The site on this target, a DUF2237 domain-containing protein from Pezizomycotina, mixed exposed aromatic rings with charged side chains and polar loop backbone. A binder had to cover the nonpolar surface without leaving polar groups stripped of water and unpaired.

Target sequence: MSKSLNVFKKPLALHSTNPMTGYLRNGYCEVPASDFGNHSVAAEVTEEFLDFTAKQGNDLRPVGLKGGCKWCLCASRWLEAFDAREREPAGEKIVPKIFLNATNEKALGKIELEILKKYAADKEA

Starting minibinder, 66 residues: GLSDAEKMALIDALFAEFMARMEALGSSEGEKEEVRRAYRELLQDPDYSLEEKVEALRRDLQYGFQ

Backbone model:
């Protein structure tokens, strides 16, 4: 299994094992060729995000998520929240925070690094 | 178990279901083309057996929009 790189082109950091996350369910936001959803974004979700994404057909609560949980999100689901933030009653609260060191470099194909940095909970290690 | 031909048919059907879900969600043509490219790469990947390709597509249907 090849090692993945984060958005800084450094070794991808672990995101979470509790909950156990990642497309491969190994705690890393790895994006192998088979990952059509591009689960590259290492997020910390909010209750407001969980409400919002459930309305979009992505109910994550049955998976066991609550506000504060870390999850490797589809890049498109993160963008969906980002794009809706000014029209949703909860505003910016719907946009998950991002852990840049655990976010796969493949997120950069969909989301500019400067946008990811605006929502970062960490800095380049 | 399933023959190679049956596995290939299942792979094709699972991918078609994934694309139908993309369409229902209003995915852009660019997003759909990226997925088609990823699918072609998966099909041609010598490190995946046919059974592993089936499992990958089932995983994508289960988790691919999360």
């Amino acid at each position: 299994m090849s090692k993945s790189l984060n958005v800084f082109k450094k070794p991808l950091a672990l995101h979470s094992t509790n909950p156990m996350t990642g497309y491969l369910r190994n705690g890393y936001c790895e994006v192998p060729a088979s990952d059509f959803g591009n689960h590259s974004v290492a997020a910390e979700v909010t209750e407001e995000f969980l409400d919002f994404t459930a309305k979009q057909g992505n109910d994550l609560r049955p998976v066991g998520l609550k506000g504060g949980c870390k999850w490797c999100l589809c890049a498109s689901r993160w963008l969906e929240a980002f794009d809706a933030r000014e029209r949703e009653p909860a505003g910016e609260k719907i946009v998950p925070k991002i852990f840049l060191n655990a976010t796969n470099e493949k997120a950069l194909g969909k989301i500019e690094l400067e946008i990811l940095k605006k929502y970062a909970a960490d800095k380049e290690a | 178990g399933l023959s190679d031909a049956e596995k290939m048919a299942l792979i094709d059907a699972l991918f078609a279901e994934f694309m139908a879900r993309m369409e229902a969600l209003g995915s852009s043509e660019g997003e759909k083309e990226e997925v088609r490219r990823a699918y072609r790469e998966l099909l041609q990947d010598p490190d995946y057996s046919l059974e592993e390709k089936v499992e990958a597509l089932r995983r994508d249907l289960q988790y691919g929009f999360q």

All structures and binding outcomes here came from a structure prediction model, and none was measured experimentally.

At the start, the binder's three helices surrounded target Phe36. Helix 3 also met target Tyr23, and helix 2 formed a salt bridge with target Lys110. Each candidate carried binder mutations made in the working design, the best so far, and was compared with it.

## Candidate 1: positions 31 and 60

Glu31Ile with Asp60Tyr ranked far lower than the starting design. Binder Asp60, in helix 3, had hydrogen-bonded to target Tyr23 and the Phe36 backbone, while binder Glu31, in helix 2, had only grazed the target. The model could not place this candidate reliably, so no new contacts could explain the drop.

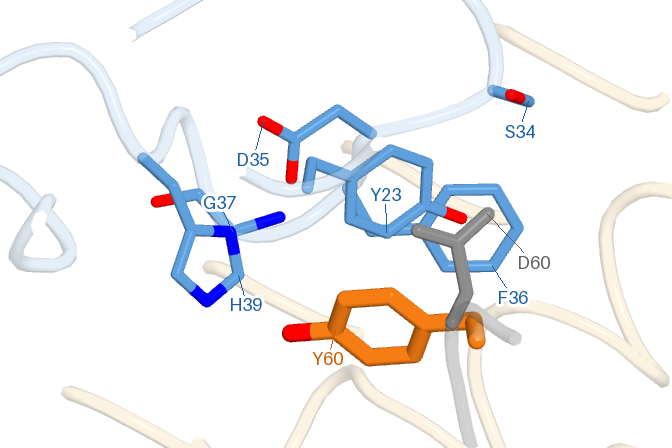
Asp60Tyr near target Tyr23, Asp35 and Phe36, with the old side chain gray, the new one orange and target residues blue. These views use one predicted model apiece and draw its polar contacts as dashes; the discussion ignores those that don't recur across predictions.

## Candidate 2: positions 31, 57 and 60

Glu31Ile, Leu57Val and Asp60Tyr were computed to be strongly unfavorable. Binder Leu57, in helix 3, had rested against target Phe36. Shortening it did not rescue the other two mutations, and again no dependable complex emerged.

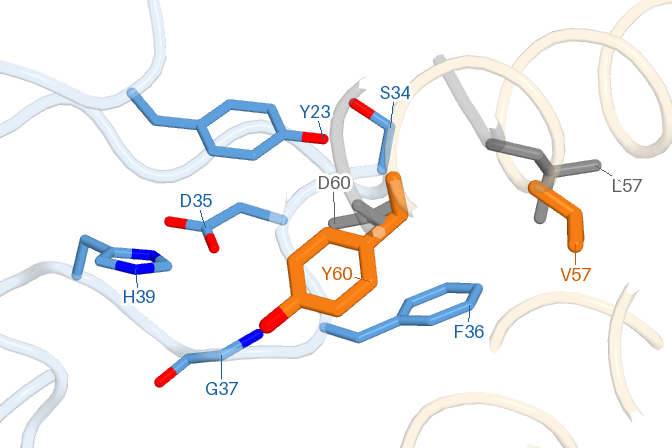
Asp60Tyr and Leu57Val beside target Tyr23 and Phe36.

## Candidate 3: positions 25 and 60

With Leu25Ala and Asp60Tyr, the design was far less likely to bind, by the model. Binder Leu25, in helix 1, had lain at the fringe near target Gln56 and Arg77, and the new binding geometry was uncertain. Asp60Tyr, common to all candidates so far, was the natural suspect in this background, although it was never tested alone.

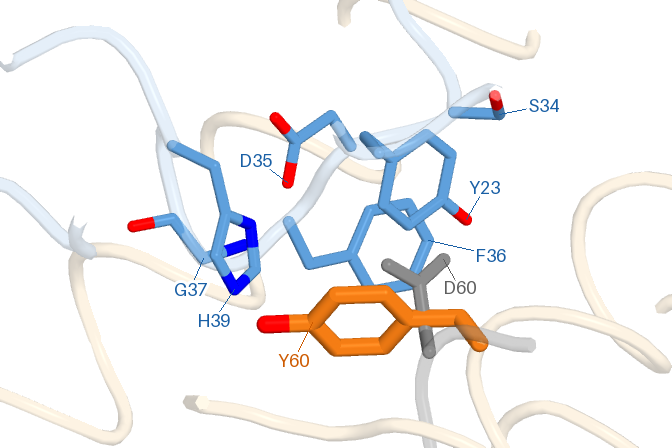
Asp60Tyr with target Tyr23, Phe36 and His39.

## Candidate 4: positions 31, 57 and 60

The candidate carrying Glu31Leu, Leu57Met and Asp60Asn was predicted to bind much more tightly and became the working design. Binder Asp60 had sat close to the like charge of target Asp35. Neutral Asn60 kept the hydrogen bonds to target Tyr23 and the Phe36 backbone, and also reached the target Ser34 backbone.

Binder Met57 still lay against target Phe36, and binder Leu31 remained peripheral. Relief of charge repulsion was a plausible explanation, but the three contributions could not be separated.

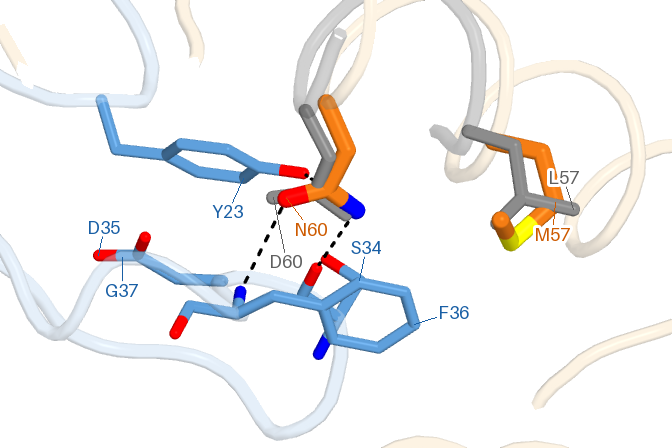
Asp60Asn and Leu57Met near target Tyr23, Ser34, Asp35 and Phe36.

## Candidate 5: positions 27, 42 and 60

Ser27Thr, Leu42Phe and Asn60Tyr increased predicted affinity and were carried forward. In helix 2, binder Phe42 covered target Ala33 as well as the Ser34 and Phe36 that leucine had reached. Binder Tyr60 stayed against target Tyr23 and Phe36, exchanging asparagine's hydrogen bonds for a backbone bond to Tyr23. The binder's loop residue Thr27 brushed target Arg77.

Broader aromatic packing may have helped. Tyrosine at position 60 had appeared in the early losses, so its effect probably depended on the surrounding sequence.

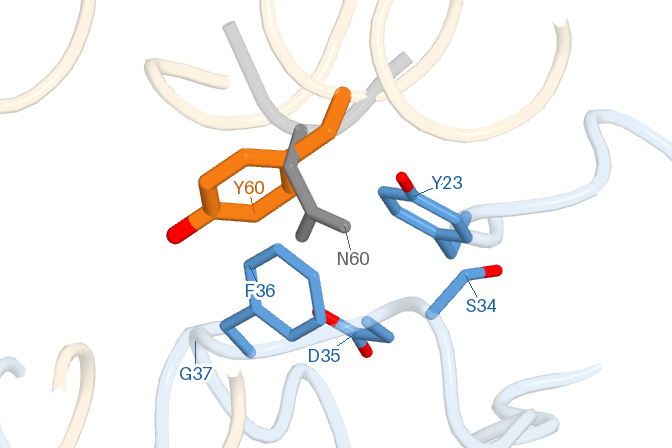
Asn60Tyr alongside target Tyr23 and Phe36.

## Candidate 6: positions 42 and 57

Phe42Trp and Met57Arg sharply decreased predicted affinity. Both original residues had touched target Phe36, and the candidate had no trustworthy placement. A charge buried beside that ring, crowding by tryptophan, or both could have been responsible.

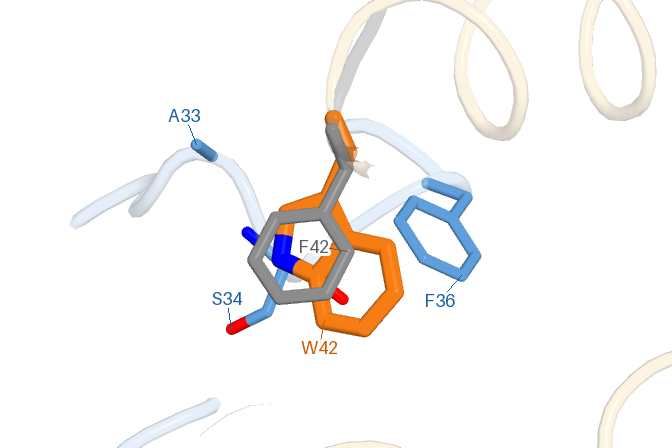
Phe42Trp laid onto the earlier design's pose, with target Ala33, Ser34 and Phe36.

## Candidate 7: positions 15 and 59

Phe15Leu with Arg59Phe left the ranking essentially unchanged and was not kept. In helix 1, binder position 15 lost contact with target Phe36, while binder Phe18 gained it. In helix 3, Arg59Phe replaced hydrogen bonds to the backbone of target Tyr23 and Leu24 with packing against Tyr23. These exchanges may have balanced out.

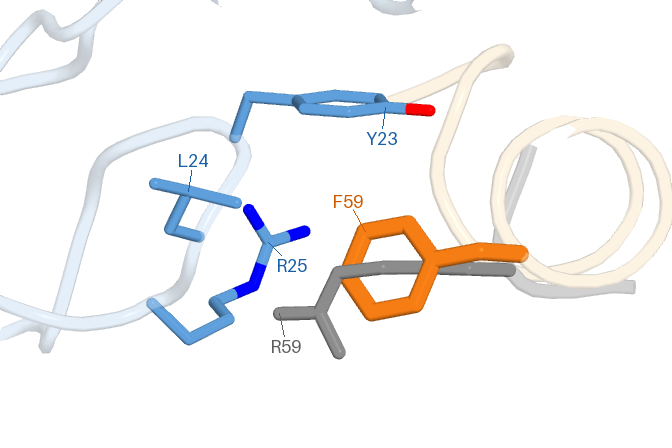
Arg59Phe near target Tyr23, Leu24 and Arg25.

## Candidate 8: positions 35, 38 and 39

Val35Phe, Ala38Ser and Tyr39Lys made binding far less likely, by the model. All three original side chains had lined the face of helix 2 against target Phe36. No reliable complex was obtained, but adding bulk, a hydroxyl and a charge together presumably disrupted this nonpolar pocket.

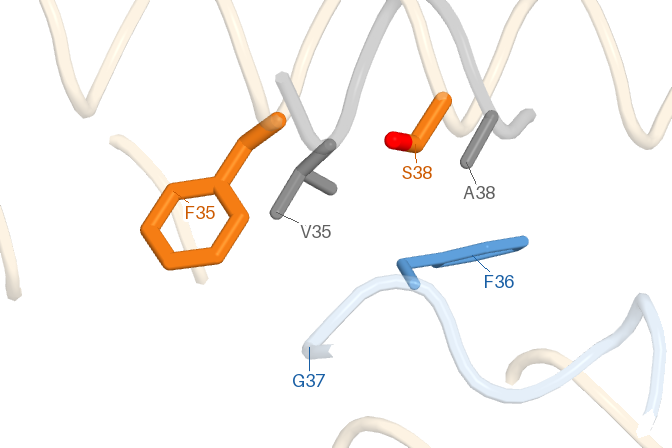
Val35Phe and Ala38Ser with target Phe36 and Gly37.

## Candidate 9: positions 31 and 45

Leu31Ile and Asp45Asn were computed to be favorable, and both entered the working design. Binder Leu31 had leaned on target Arg77, whereas isoleucine, which branches closer to the backbone, also met target Ser76 and Glu80. Binder position 45, in a loop, only skimmed target Ala33 before and after. The contacts suggested a better fit at position 31, though removing a charge could also have mattered.

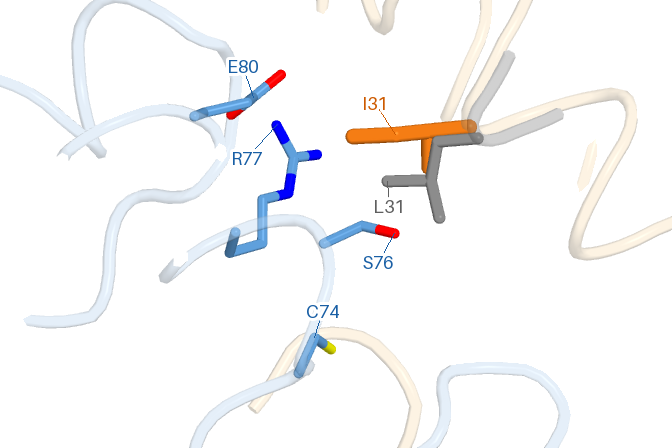
Leu31Ile beside target Ser76, Arg77 and Glu80.

## Candidate 10: positions 25, 42 and 66

Leu25Gln, Phe42Asn and Gln66Arg ranked far lower. Binder Asn42 hydrogen-bonded to the target Ala33 backbone but gave up the ring's packing over target Ala33 and Ser34. At the binder's end, Gln66 had hydrogen-bonded to target Arg25 and Trp71; arginine lost those bonds and brought a like charge near Arg25. Binder position 25 stayed against target Gly57. Lost packing and repulsion were both credible causes.

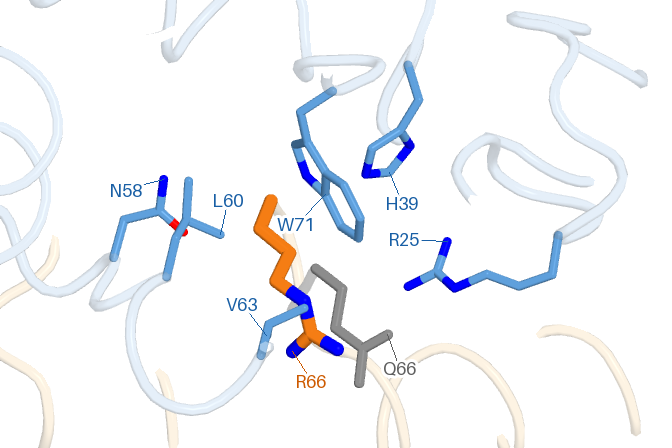
Gln66Arg among target Arg25, Leu60, Val63 and Trp71.

## Candidate 11: positions 18 and 65

With Phe18Ile and Phe65Leu, predicted affinity increased, and both were retained. Binder position 18 had no persistent target contact before or after, and binder position 65, in the terminal loop, remained marginal near target Asn58. Elsewhere, hydrogen bonds appeared from binder Tyr60 to the target Gly37 backbone and from the binder Gly64 backbone to target His39. The mutated residues' own contacts did not explain the gain, which may have been indirect.

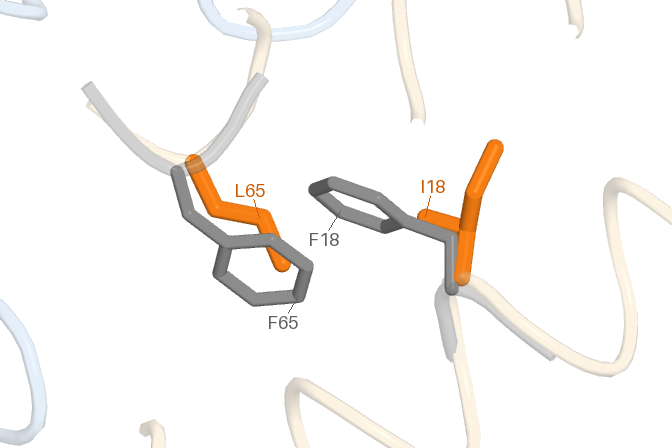
Phe65Leu and Phe18Ile, with no target residue near enough to be drawn.

## Candidate 12: positions 39, 48 and 60

Tyr39Phe, Tyr48Phe and Tyr60Trp gave a design predicted to bind more weakly. Binder Phe39 still touched target Phe36, and the binder's loop residue Phe48 settled against target Ala33. Binder Trp60 added contact with target Asp35 but lost tyrosine's hydrogen bond to target Gly37. That loss may have counted, although all three mutations removed a hydroxyl.

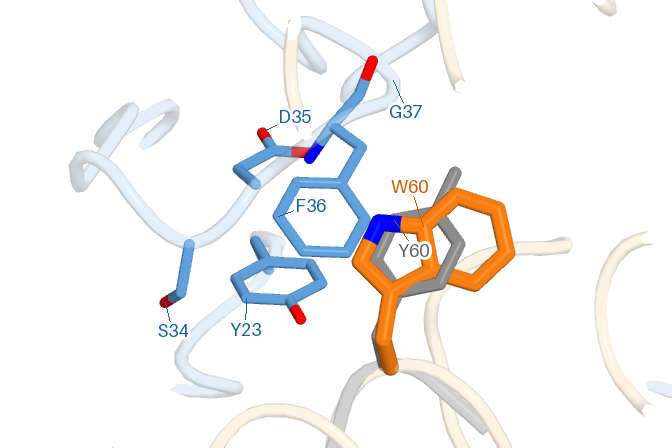
Tyr60Trp near target Tyr23, Asp35, Phe36 and Gly37.

## Candidate 13: positions 27 and 42

Thr27Asn with Phe42Ser was computed to be highly unfavorable. Binder Asn27 gained a hydrogen bond to target Arg77, but binder Ser42 no longer covered target Ala33 and Ser34, and binder Val35 lost contact with target Phe36. As in candidate 10, new hydrogen bonds apparently could not make up for a missing ring at position 42.

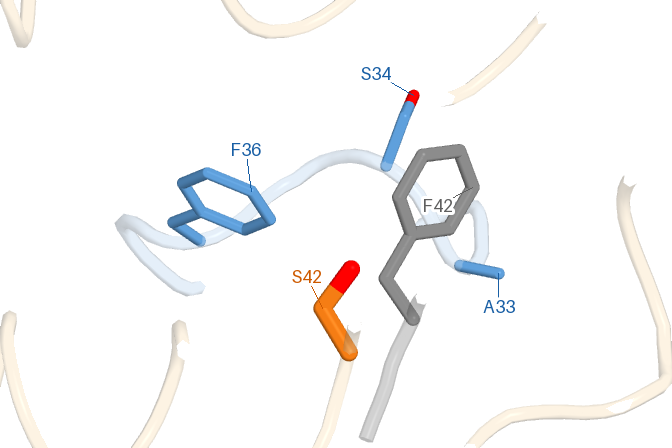
Phe42Ser with target Ala33, Ser34 and Phe36.

## Candidate 14: positions 25 and 31

After Leu25Gln and Ile31Arg, predicted affinity decreased steeply. Binder Gln25 preserved the contact with target Gly57. Binder Arg31 lost isoleucine's packing against target Ser76 and Glu80 and put a positive charge beside target Arg77. Repulsion was a reasonable inference, but Leu25Gln had now appeared in two large losses and could not be cleared.

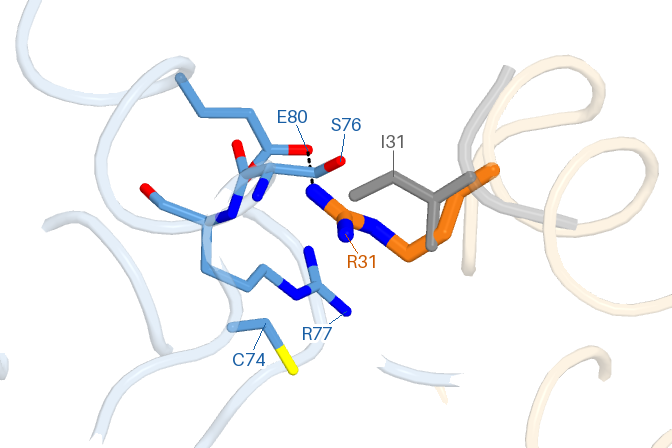
Ile31Arg near target Ser76, Arg77 and Glu80.

## Candidate 15: positions 38, 42 and 59

Ala38Leu, Phe42Trp and Arg59Val ranked lower. The larger binder residues at 38 and 42 reached no new partners around target Phe36. Binder Val59 still touched target Tyr23 but lost the hydrogen bond to its backbone and the contact with target Leu24. Because candidate 7 had tolerated losing that arginine, crowding in helix 2 seemed the likelier cause.

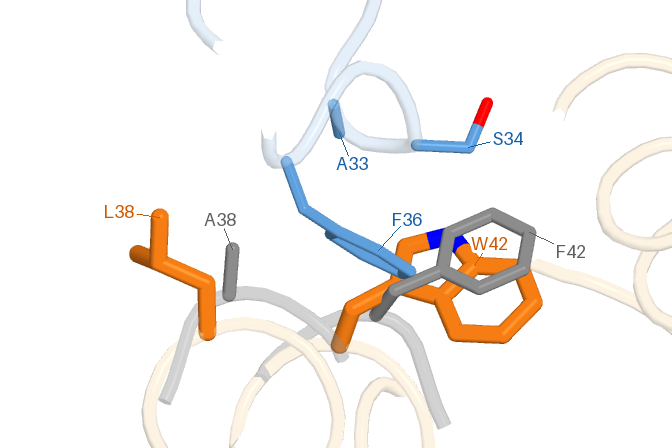
Phe42Trp and Ala38Leu beside target Ala33, Ser34 and Phe36.

## Candidate 16: positions 31, 42 and 60

The design with Ile31Phe, Phe42Trp and Tyr60Glu was predicted to bind much more weakly. Binder Phe31 touched target Cys74 in place of Glu80, and binder Trp42 kept the same partners. Binder Glu60 hydrogen-bonded to target Tyr23 but lost the packing against that ring and the bond to target Gly37. It also returned an acid to the position that had once sat near target Asp35, possibly adding to the cost.

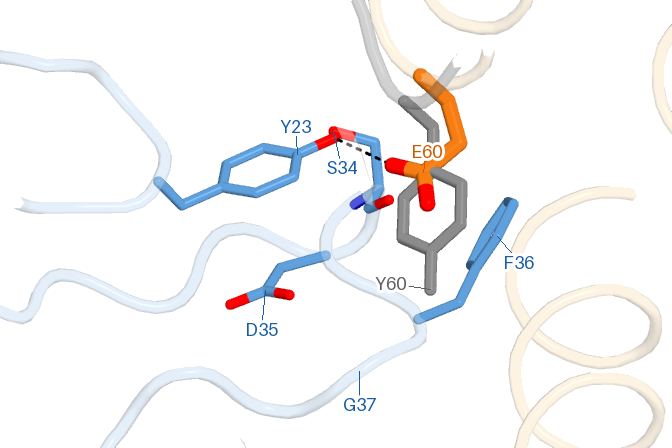
Tyr60Glu with target Tyr23, Asp35, Phe36 and Gly37.

## Candidate 17: positions 34 and 38

Glu34Asp and Ala38Gly were computed to be unfavorable. Binder Asp34 retained the hydrogen bond to target Ser76 and the salt bridge with target Lys110, whereas binder Gly38 scarcely reached target Phe36. Losing alanine's methyl group probably cost packing, and glycine also tends to destabilize helices, though the shorter acid may have contributed.

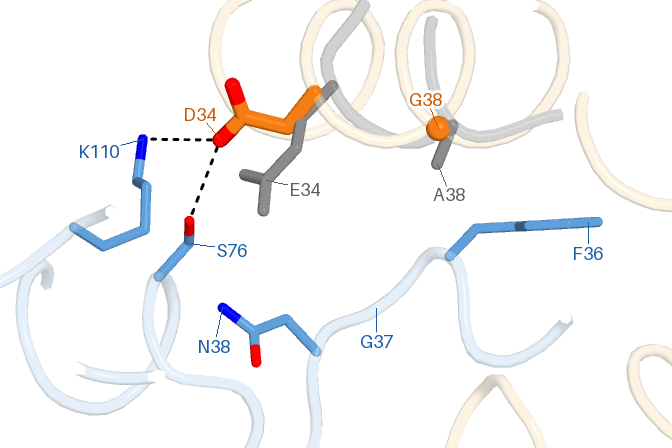
Glu34Asp and Ala38Gly near target Phe36, Ser76 and Lys110.

## Candidate 18: positions 42 and 60

Phe42Tyr with Tyr60Phe ranked about level with the working design and was not adopted. Binder Tyr42 covered the same target residues as phenylalanine. Binder Phe60 stayed against target Tyr23 and Phe36, and replaced the hydrogen bond to target Gly37 with packing. The rings therefore seemed to matter more than their hydroxyls, which cast doubt on that bond as the explanation for candidate 12.

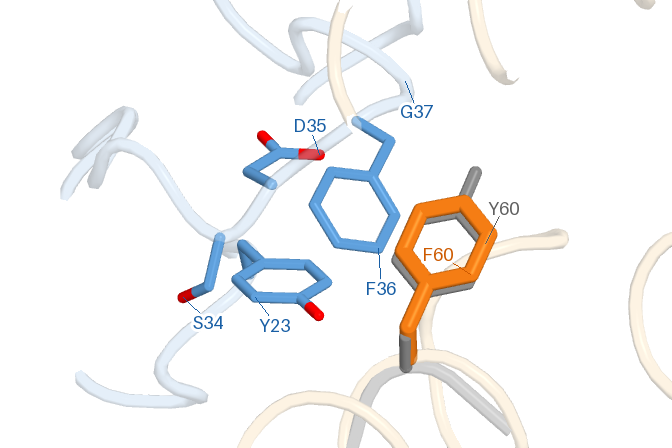
Tyr60Phe beside target Tyr23, Phe36 and Gly37.

## What the predictions favored

Candidate 11 was the best design overall, ranking far higher than the start, with a confidently predicted interface. It carried Phe18Ile, Ser27Thr, Glu31Ile, Leu42Phe, Asp45Asn, Leu57Met, Asp60Tyr and Phe65Leu.

Final sequence: GLSDAEKMALIDALFAEIMARMEALGTSEGIKEEVRRAYREFLQNPDYSLEEKVEAMRRYLQYGLQ

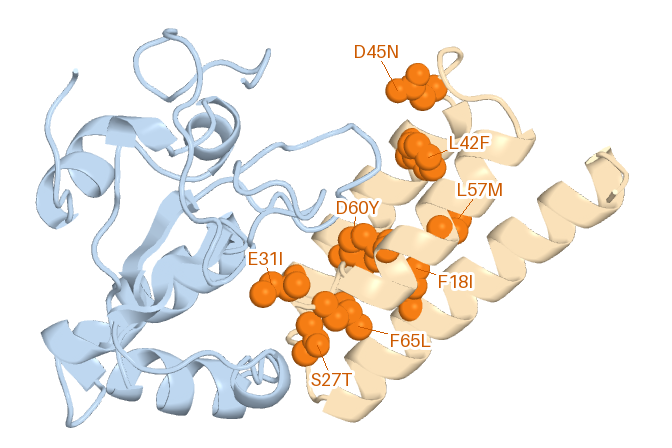
The whole final complex, with the target pale blue, the binder pale orange and side chains that differ from the start as orange spheres.

Mutations always came in groups, so preferences at single positions remained inferences. Above all, the predictions favored an uncharged pocket around target Phe36, built from binder Val35, Ala38, Tyr39, Phe42, Met57 and Tyr60. In the later designs, phenylalanine or tyrosine suited positions 42 and 60, while alanine suited position 38.

Around that pocket, the favored design set binder Ile31 against target Ser76, Arg77 and Glu80. Its polar links ran from binder Glu34 to target Ser76 and Lys110, from binder Gln66 to target Arg25, and from the apparently replaceable binder Arg59 to the target Tyr23 backbone.

The predictions disfavored candidates with small polar residues at binder position 42, tryptophan at 42 or 60, an acid at 60, or positive charges in the pocket at 39 or 57. They also argued against arginine at binder positions 31 and 66, where it faced the target's own arginines.